The binder covers a stretch of strands and neighboring loops on a DUF669 domain-containing protein from Pseudomonas. This surface mixes aromatic rings, exposed backbone and charged side chains.

Target sequence: MPHLIYQSQFSSFTMEGFYTYSLKVKNVGLGPAVIKGYSINFEGEKQPNGHSIFETWVTFVNAQLKTKGTAHCVAGFLYADHAIEKGEEKVLLEVHFPKNALKFMEARSLVKSAVELIDTKIDYECYYGNKFTAAKRPNDMTTTPVPSNIQP

Starting binder, a helical miniprotein of 76 residues: MESSEEKALEKLREILKRIKELEKDLKDIIEDIQKSDLSNQEKEEMLEDINKLLTSLFFYKYDIEDIIEKVIKAMQ

The predicted pose of the binder on its target:
């Protein structure tokens, strides 16, 4: 049985001269997670092209930096029928901030604010066709998969 | 009449311009791949590789801008 969870990491040593933020999904289950859908919203608004948050989010982050430097943002691509194997991680979003532009706590706070404007949802199946959902909601720094039948 | 330092700055700024052009071209290629008839697996693999290239170019730009700043300071 697959089990996708979201993981966030903020690091000062992943790349020399930069702070790095990454948002990942990891399969902590016992079997492969076959991706069936990936959706993303920015400030509650559905984004075009599923994985197209890249340019919108990069623009938002860089506007917050103003004259303090430029961040580099990379959005991961997650397409239907991709199988995330047991223990495998997939990077959904990665941001690099120049250390000389921001202090550690400023960079962490900026990223937290930017990430809190994004929600994502991954629909996935096991090879037997059982359906699952992993969701990351606004203001959630650590996410847990939401069962597809959890609505009260 | 240009000093050696001024010639170096000119070349470094030209390199930055070329890198920015490469970044634009790679982003255009991302769009083309996303719209293509390639399989989802092929798209994902190619787009991940292009993202690595864009990340490397970003780091190169940062290093070149740092060199430019150091050359300017040495000219003062």
């Amino acid at each position: 049985m697959p089990h996708l969870i979201y993981q966030s990491q903020f690091s000062s040593f992943t790349m020399e001269g930069f702070y790095t933020y990454s948002l990942k999904v990891k399969n902590v289950g016992l079997g492969p997670a076959v991706i069936k859908g990936y959706s993303i919203n920015f400030e509650g608004e559905k984004q075009p092209n599923g994985h197209s948050i890249f340019e919108t989010w990069v623009t938002f982050v860089n506007a917050q930096l103003k004259t303090k430097g430029t961040a580099h943002c990379v959005a991961g691509f997650l397409y239907a029928d991709h199988a995330i194997e047991k223990g495998e991680e997939k990077v959904l979003l990665e941001v690099h901030f120049p250390k000389n532009a921001l202090k550690f706590m400023e960079a962490r706070s900026l990223v937290k604010s930017a990430v809190e404007l994004i929600d994502t949802k991954i629909d996935y199946e096991c090879y037997y066709g059982n359906k699952f959902t992993a969701a990351k909601r606004p203001n959630d720094m650590t996410t847990t998969p939401v069962p597809s039948n959890i609505q009260p | 009449m240009e000093s050696s330092e001024e010639k170096a700055l000119e070349k470094l700024r030209e390199i930055l311009k070329r890198i920015k052009e490469l970044e634009k071209d790679l982003k255009d290629i991302i769009e083309d791949i996303q719209k293509s008839d390639l399989s989802n697996q092929e798209k994902e693999e190619m787009l991940e590789d292009i993202n690595k290239l864009l990340t490397s170019l970003f780091f190169y730009k940062y290093d070149i801008e740092d060199i430019i700043e150091k050359v300017i300071k040495a000219m003062q």

All structures and effects on binding here are computed, and none has been tested by experiment. Edits always name binder residues, and each variant is built on and compared with the current lead, initially the starting binder.

Binder Tyr62, in the second helix, rests on target Phe18 and Pro98 and hydrogen-bonds to Asn100. Is Tyr62Gly predicted to help or harm binding?

Result: It harms, and the model cannot place the variant reliably. Glycine has no side chain to cover Phe18, and it probably weakens the helix too.

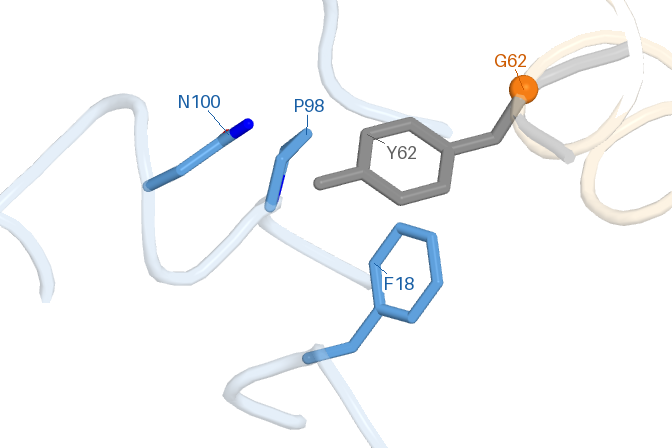
Tyr62Gly laid onto the earlier pose near target Phe18, Pro98 and Asn100, with the old side chain gray, the new one orange and target residues blue. Here and below, any dashes link polar atoms that lie close in one sampled model; the text counts only contacts that most of the models share.

Binder Glu44 lies against target Phe77, Tyr79 and His82, and both it and Glu48 form salt bridges with target Lys90. Does the modeled Glu44Gln/Glu48Asp variant hold on as well as before?

Result: Yes, and even better, so it becomes the current lead. Asp48 keeps its salt bridge, while Gln44 hydrogen-bonds to the backbone of target Phe77 as well as Tyr79. An amide can both donate and accept hydrogen bonds, which may suit this loop, though neither edit is tested alone.

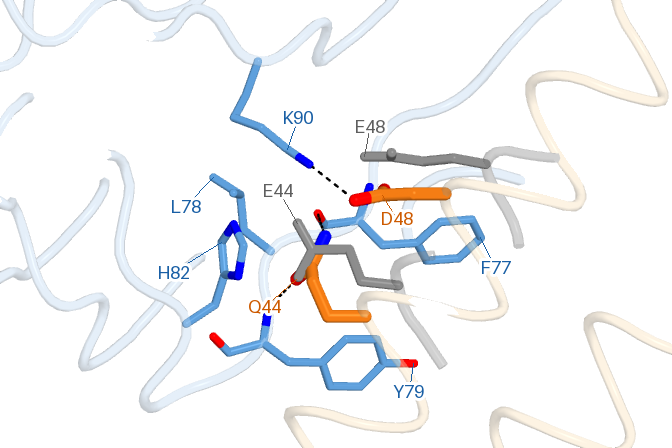
Glu44Gln/Glu48Asp beside target Phe77, Tyr79, His82 and Lys90.

With binder Gln44 on that loop backbone and Asp48 paired with target Lys90, would the swap Gln44Asp/Asp48Gln be a predicted gain or loss?

Result: A large loss, with no dependable docking. The same two side chains are present, so placement evidently matters: aspartate is probably too short for the loop and cannot donate a hydrogen bond.

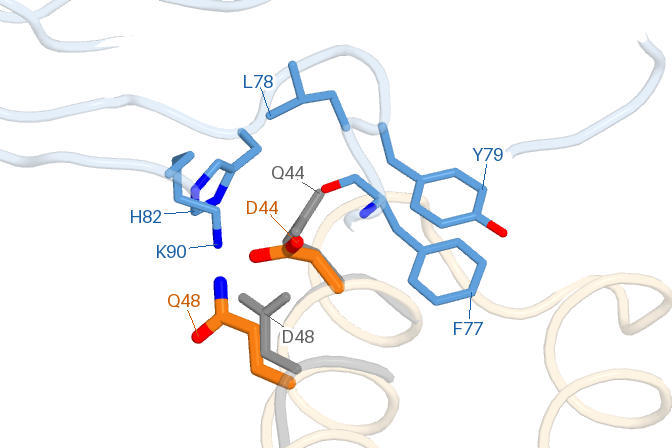
Gln44Asp/Asp48Gln laid onto the earlier pose near target Phe77, Tyr79 and Lys90.

Binder Leu47 nestles against target Phe77 and Tyr79. Is Leu47Arg expected to help or harm binding?

Result: It harms, leaving the binder's position uncertain. A long, charged side chain may be hard to accommodate beside these rings.

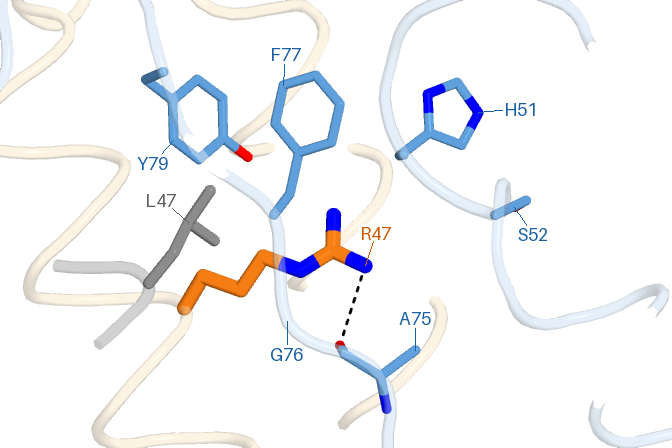
Leu47Arg near target His51, Phe77 and Tyr79.

Further along the helix, binder Thr55 grazes target His72 and Val74, Phe58 meets Phe18 and His72, Phe59 meets Met15 and His96, and Asp63 has no lasting partner. Does Thr55Arg/Phe58Ile/Phe59Tyr/Asp63Lys hold on as well in the model?

Result: Yes, better still, and all four edits carry forward. Arg55 forms a salt bridge with target Glu94, Lys63 and Tyr59 engage Glu16, and Ile58 fits against Met15, Phe18 and His72. Supplying partners for two target acids is a plausible reason, but the credit is shared.

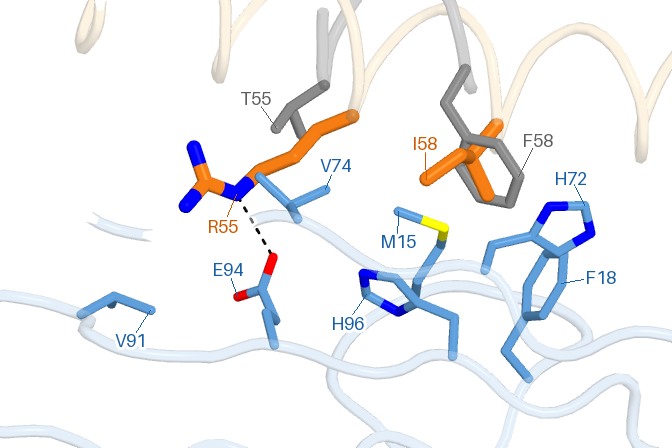
Phe58Ile and Thr55Arg among target Met15, Phe18, His72, Val74 and Glu94.

In the first helix, binder Gln34 hydrogen-bonds to the backbone of target Asn49 and touches Phe77. Would Gln34Phe be a computed gain or loss?

Result: Neither one, and the current lead stays. The ring settles against target Asn49 and Tyr79, but the hydrogen bond and some neighboring packing disappear, perhaps canceling the benefit.

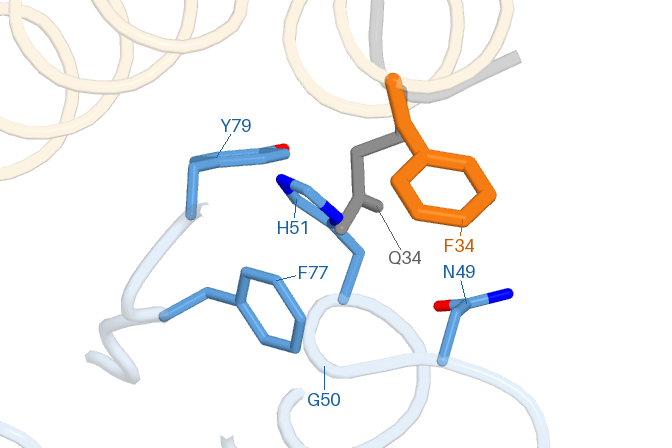
Gln34Phe beside target Asn49, Phe77 and Tyr79.

Binder Arg55 and Lys63 pair with target Glu94 and Glu16, respectively. Does Arg55Gln/Lys63Gly help or harm predicted binding?

Result: It harms greatly. Gln55 hydrogen-bonds to target Glu94 and His96, but both salt bridges vanish and binder Ile58 slips off Met15 and Phe18. Neutral hydrogen bonds seem a poor substitute, although glycine may also loosen the helix.

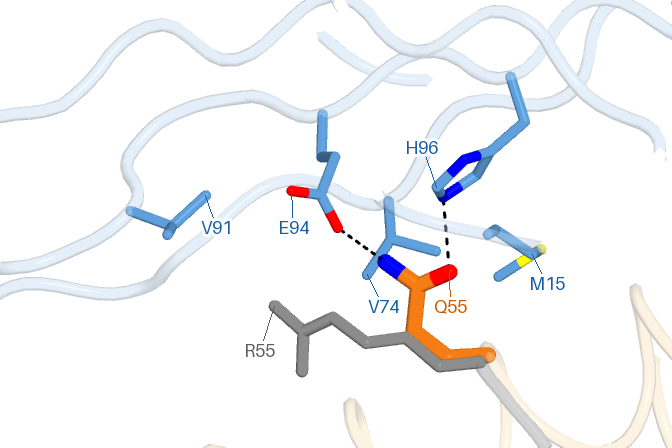
Arg55Gln near target Val74, Glu94 and His96.

Binder Ile30, in the first helix, leans on target His51 and Phe77. Is Ile30Lys predicted to hold on as well?

Result: Yes, and more firmly, making it the current lead. Lys30 lies against target Phe54 and hydrogen-bonds to the backbone of Ala75. Lysine probably suits the spot because its long hydrocarbon stem can pack while its tip reaches a carbonyl oxygen.

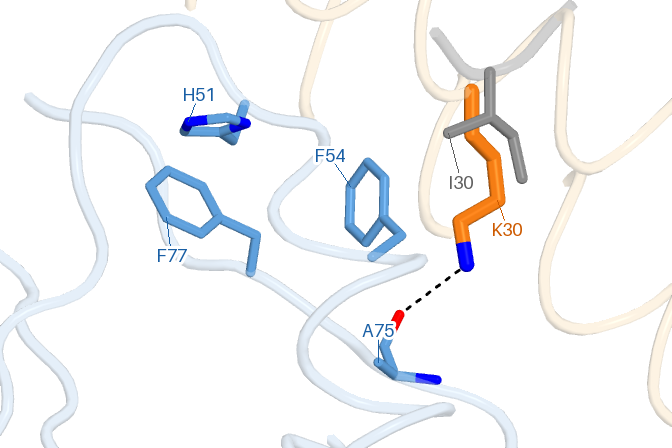
Ile30Lys among target His51, Phe54, Ala75 and Phe77.

Binder Glu31 hydrogen-bonds to target Ser52, Gln41 does so to His82, and Arg55 pairs with Glu94. Would Glu31Met/Gln41Ala/Arg55Tyr be a gain or a loss in the model?

Result: A heavy loss. Met31 rests on target His51, Ala41 loses contact, and Tyr55 turns toward Thr14, Met15 and His96. The new contacts apparently cannot repay the polar links given up.

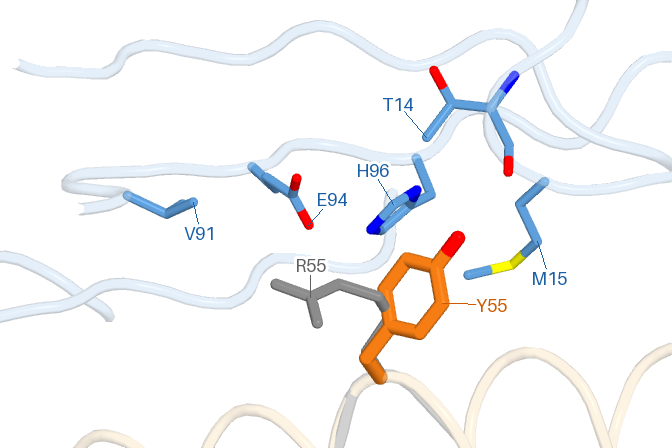
Arg55Tyr near target Thr14, Met15, Glu94 and His96.

Binder Gln34 now hydrogen-bonds to target Tyr79, Leu47 touches Phe54, Gly76, Phe77 and Tyr79, and Asp66 makes no steady contact. Is Gln34Phe/Leu47Gln/Asp66Val predicted to help or harm?

Result: It helps, and all three edits join the current lead. Phe34 packs against target Asn49, His51, Phe77 and Tyr79, while Gln47 hydrogen-bonds to His51 and the Phe77 backbone. Val66 stays clear of the target. Since Gln34Phe alone changed little earlier, the ring may need its new neighbors, or the gain may come from the other edits.

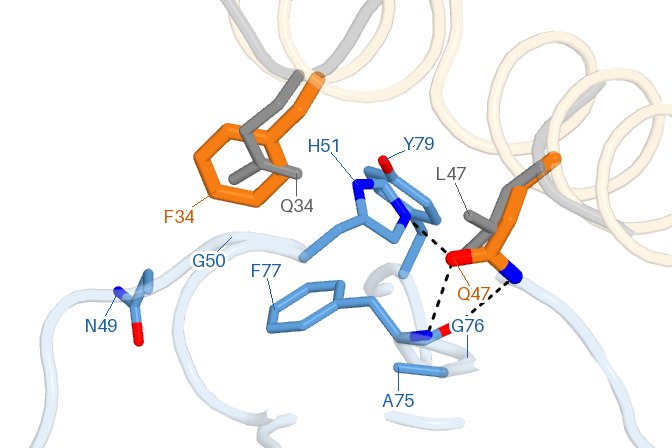
Leu47Gln and Gln34Phe beside target Asn49, His51, Phe77 and Tyr79.

Binder Lys27 pairs with target Glu55, Lys43 lies on Tyr79, and Gln44 bonds to the Phe77 and Tyr79 backbone. Does the modeled Lys27Arg/Lys43Met/Gln44Asn variant hold on as well?

Result: No, it holds on less well. Met43 keeps its contact, but Arg27 abandons the salt bridge for the backbone of target Cys73, and Asn44 bonds to Lys90 instead of the loop. Asparagine may simply lack glutamine's reach.

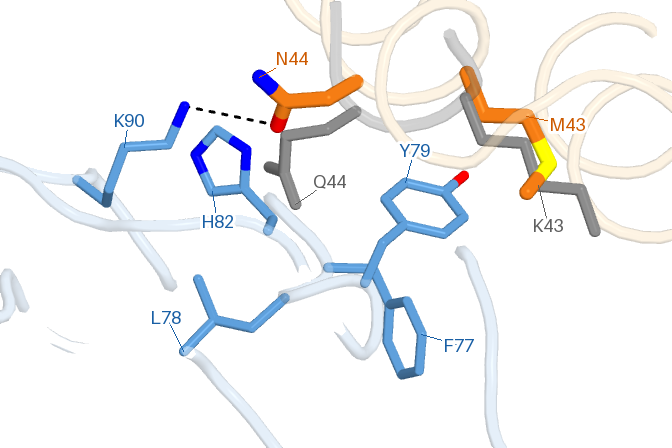
Gln44Asn and Lys43Met near target Phe77, Tyr79, His82 and Lys90.

Binder Phe34 sits among target Asn49, His51, Phe77 and Tyr79, Ile58 on Met15, Phe18 and His72, and Tyr62 on Glu16, Gly17 and Phe18. Would Phe34Tyr/Ile58Met/Tyr62Leu be a predicted gain or loss?

Result: A large loss. Tyr34 keeps its packing and adds a hydrogen bond to the backbone of target Gly50. However, Met58 leaves Phe18, Leu62 leaves Glu16, and binder Tyr59 loses Met15, so the trouble more likely lies at that end.

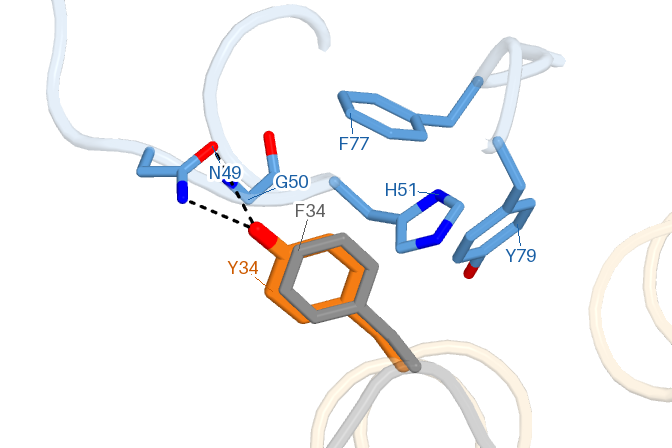
Phe34Tyr among target Asn49, Gly50, His51, Phe77 and Tyr79.

Binder Gln44 holds the target's loop backbone, Asn51 touches Val74 and bonds to the Ala75 backbone, Leu54 brushes Val74, and Ile58 covers Phe18. Is Gln44His/Asn51Gly/Leu54Glu/Ile58Thr expected to help or harm binding?

Result: It harms severely. His44 bonds to target His82 and Lys90, Gly51 and Glu54 only skim Val74, and Thr58 keeps the old contacts while adding His96. The lost backbone hydrogen bonds at binder positions 44 and 51 are likely contributors.

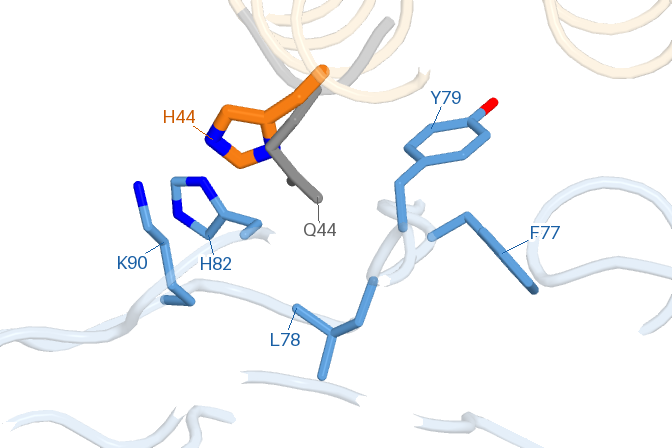
Gln44His beside target Phe77, Tyr79, His82 and Lys90.

Binder Lys27 and Arg55 pair with target Glu55 and Glu94, while Tyr62 spans Glu16 to Phe18. Does Lys27Tyr/Arg55Asp/Tyr62Arg hold on as well in the model?

Result: No, far less well. Tyr27 finds target His51 and the Cys73 backbone, and Arg62 retains only Phe18. Both salt bridges go, and Asp55 puts a negative charge next to target Glu94, where it is probably repelled.

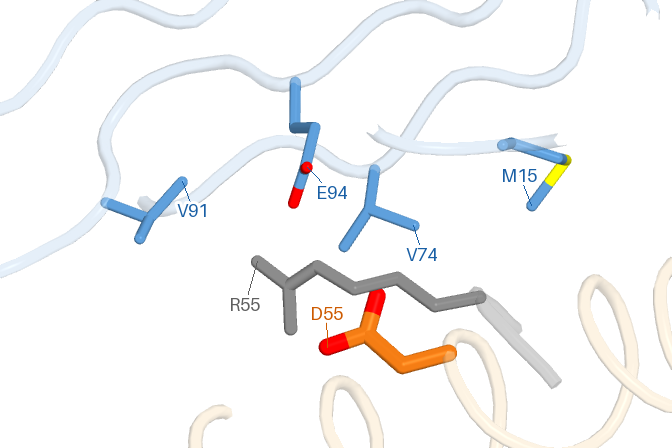
Arg55Asp near target Val74 and Glu94.

Binder Asn51 bonds to the backbone of target Ala75, Ile58 packs against Met15, Phe18 and His72, and Lys63 pairs with Glu16. Would Asn51Glu/Ile58Gly/Lys63Glu be a computed gain or loss?

Result: A steep loss. Glu51 bonds to the backbone of target Gly76 instead, Gly58 hardly reaches anything, and Glu63 has no partner. An emptied hydrophobic patch and a missing salt bridge could each be responsible.

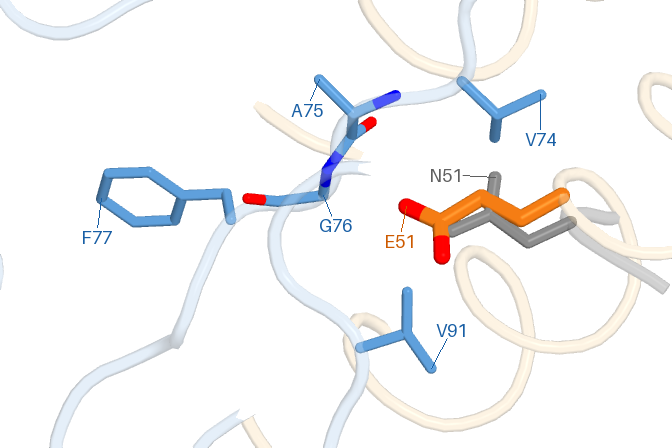
Asn51Glu beside target Val74, Ala75 and Gly76.

Binder Lys43 and Gln44 engage the target loop around Tyr79, Ile58 sits by Met15 and Phe18, and Lys61 hydrogen-bonds to His72. Does Lys43Arg/Gln44Asp/Ile58Trp/Lys61Arg help or harm predicted binding?

Result: It harms badly. Both arginines keep their partners, but Asp44 trades the loop backbone for a salt bridge with target Lys90. Trp58 shifts from Met15 and Phe18 toward Cys73, Val74 and His96, perhaps because it is too bulky for isoleucine's place.

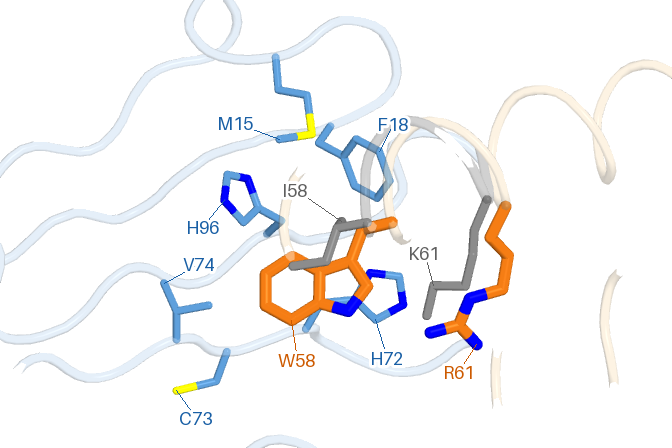
Ile58Trp and Lys61Arg near target Met15, Phe18, His72, Val74 and His96.

Binder Glu31 touches target His51 and bonds to the Ser52 backbone, while Tyr62 covers Glu16 to Phe18. Is Glu31Lys/Tyr62Gly predicted to hold on as well?

Result: No, its hold is weaker. Lys31 gains a salt bridge with target Glu55, but Gly62 scarcely meets Phe18. Tyr62Gly was harmful alone earlier, which makes it the likelier cause.

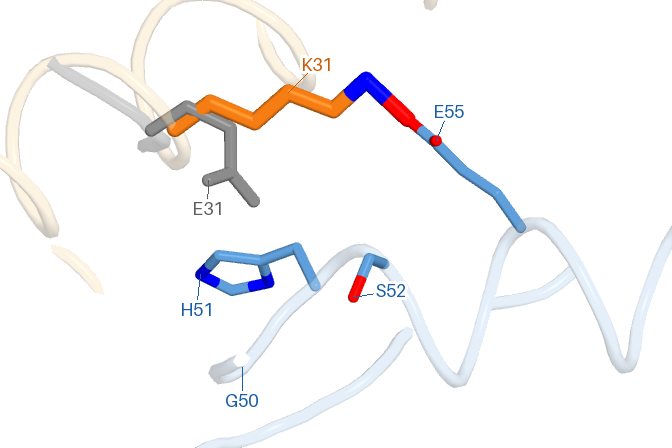
Glu31Lys near target His51, Ser52 and Glu55.

The best design overall is the lead formed by Gln34Phe/Leu47Gln/Asp66Val, which also carries Ile30Lys, Glu44Gln, Glu48Asp, Thr55Arg, Phe58Ile, Phe59Tyr and Asp63Lys. It is predicted to bind far better than the starting binder, with a confidently modeled interface.

Final sequence: MESSEEKALEKLREILKRIKELEKDLKDIKEDIFKSDLSNQEKQEMQDDINKLLRSLIYYKYKIEVIIEKVIKAMQ

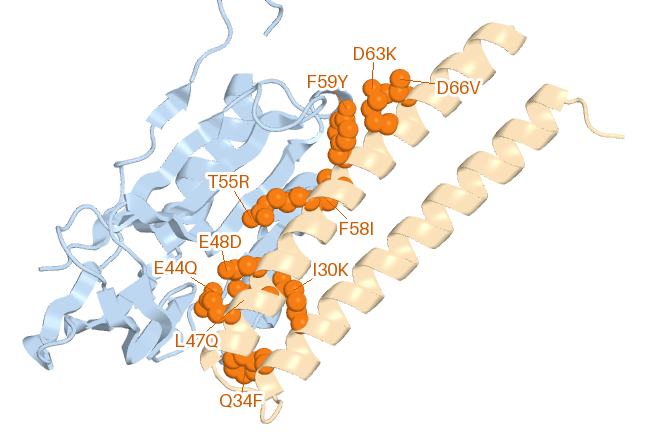
The final complex, with the target pale blue, the binder pale orange and side chains that differ from the start as orange spheres.

The predictions favor side chains that reach the target's exposed backbone from Ala75 to Tyr79: lysine at binder position 30, glutamine at 44 and 47, and asparagine at 51. Binder Phe34 fits among the nearby rings, though it brings no gain alone. They also favor opposite charges, with binder Lys27, Arg55 and Lys63 facing target Glu55, Glu94 and Glu16, and binder Asp48 facing Lys90. Around target Met15 and Phe18, they prefer a medium-sized hydrophobic residue such as isoleucine at binder position 58, with tyrosines at 59 and 62.

The models argue against glycine at binder position 62, arginine at 47, aspartate, asparagine or histidine at 44, very small or bulky residues at 58, and giving up the positive charge at 55 or 63. Only the first two of these warnings rest on single edits, so the others are inferences from variants with several changes.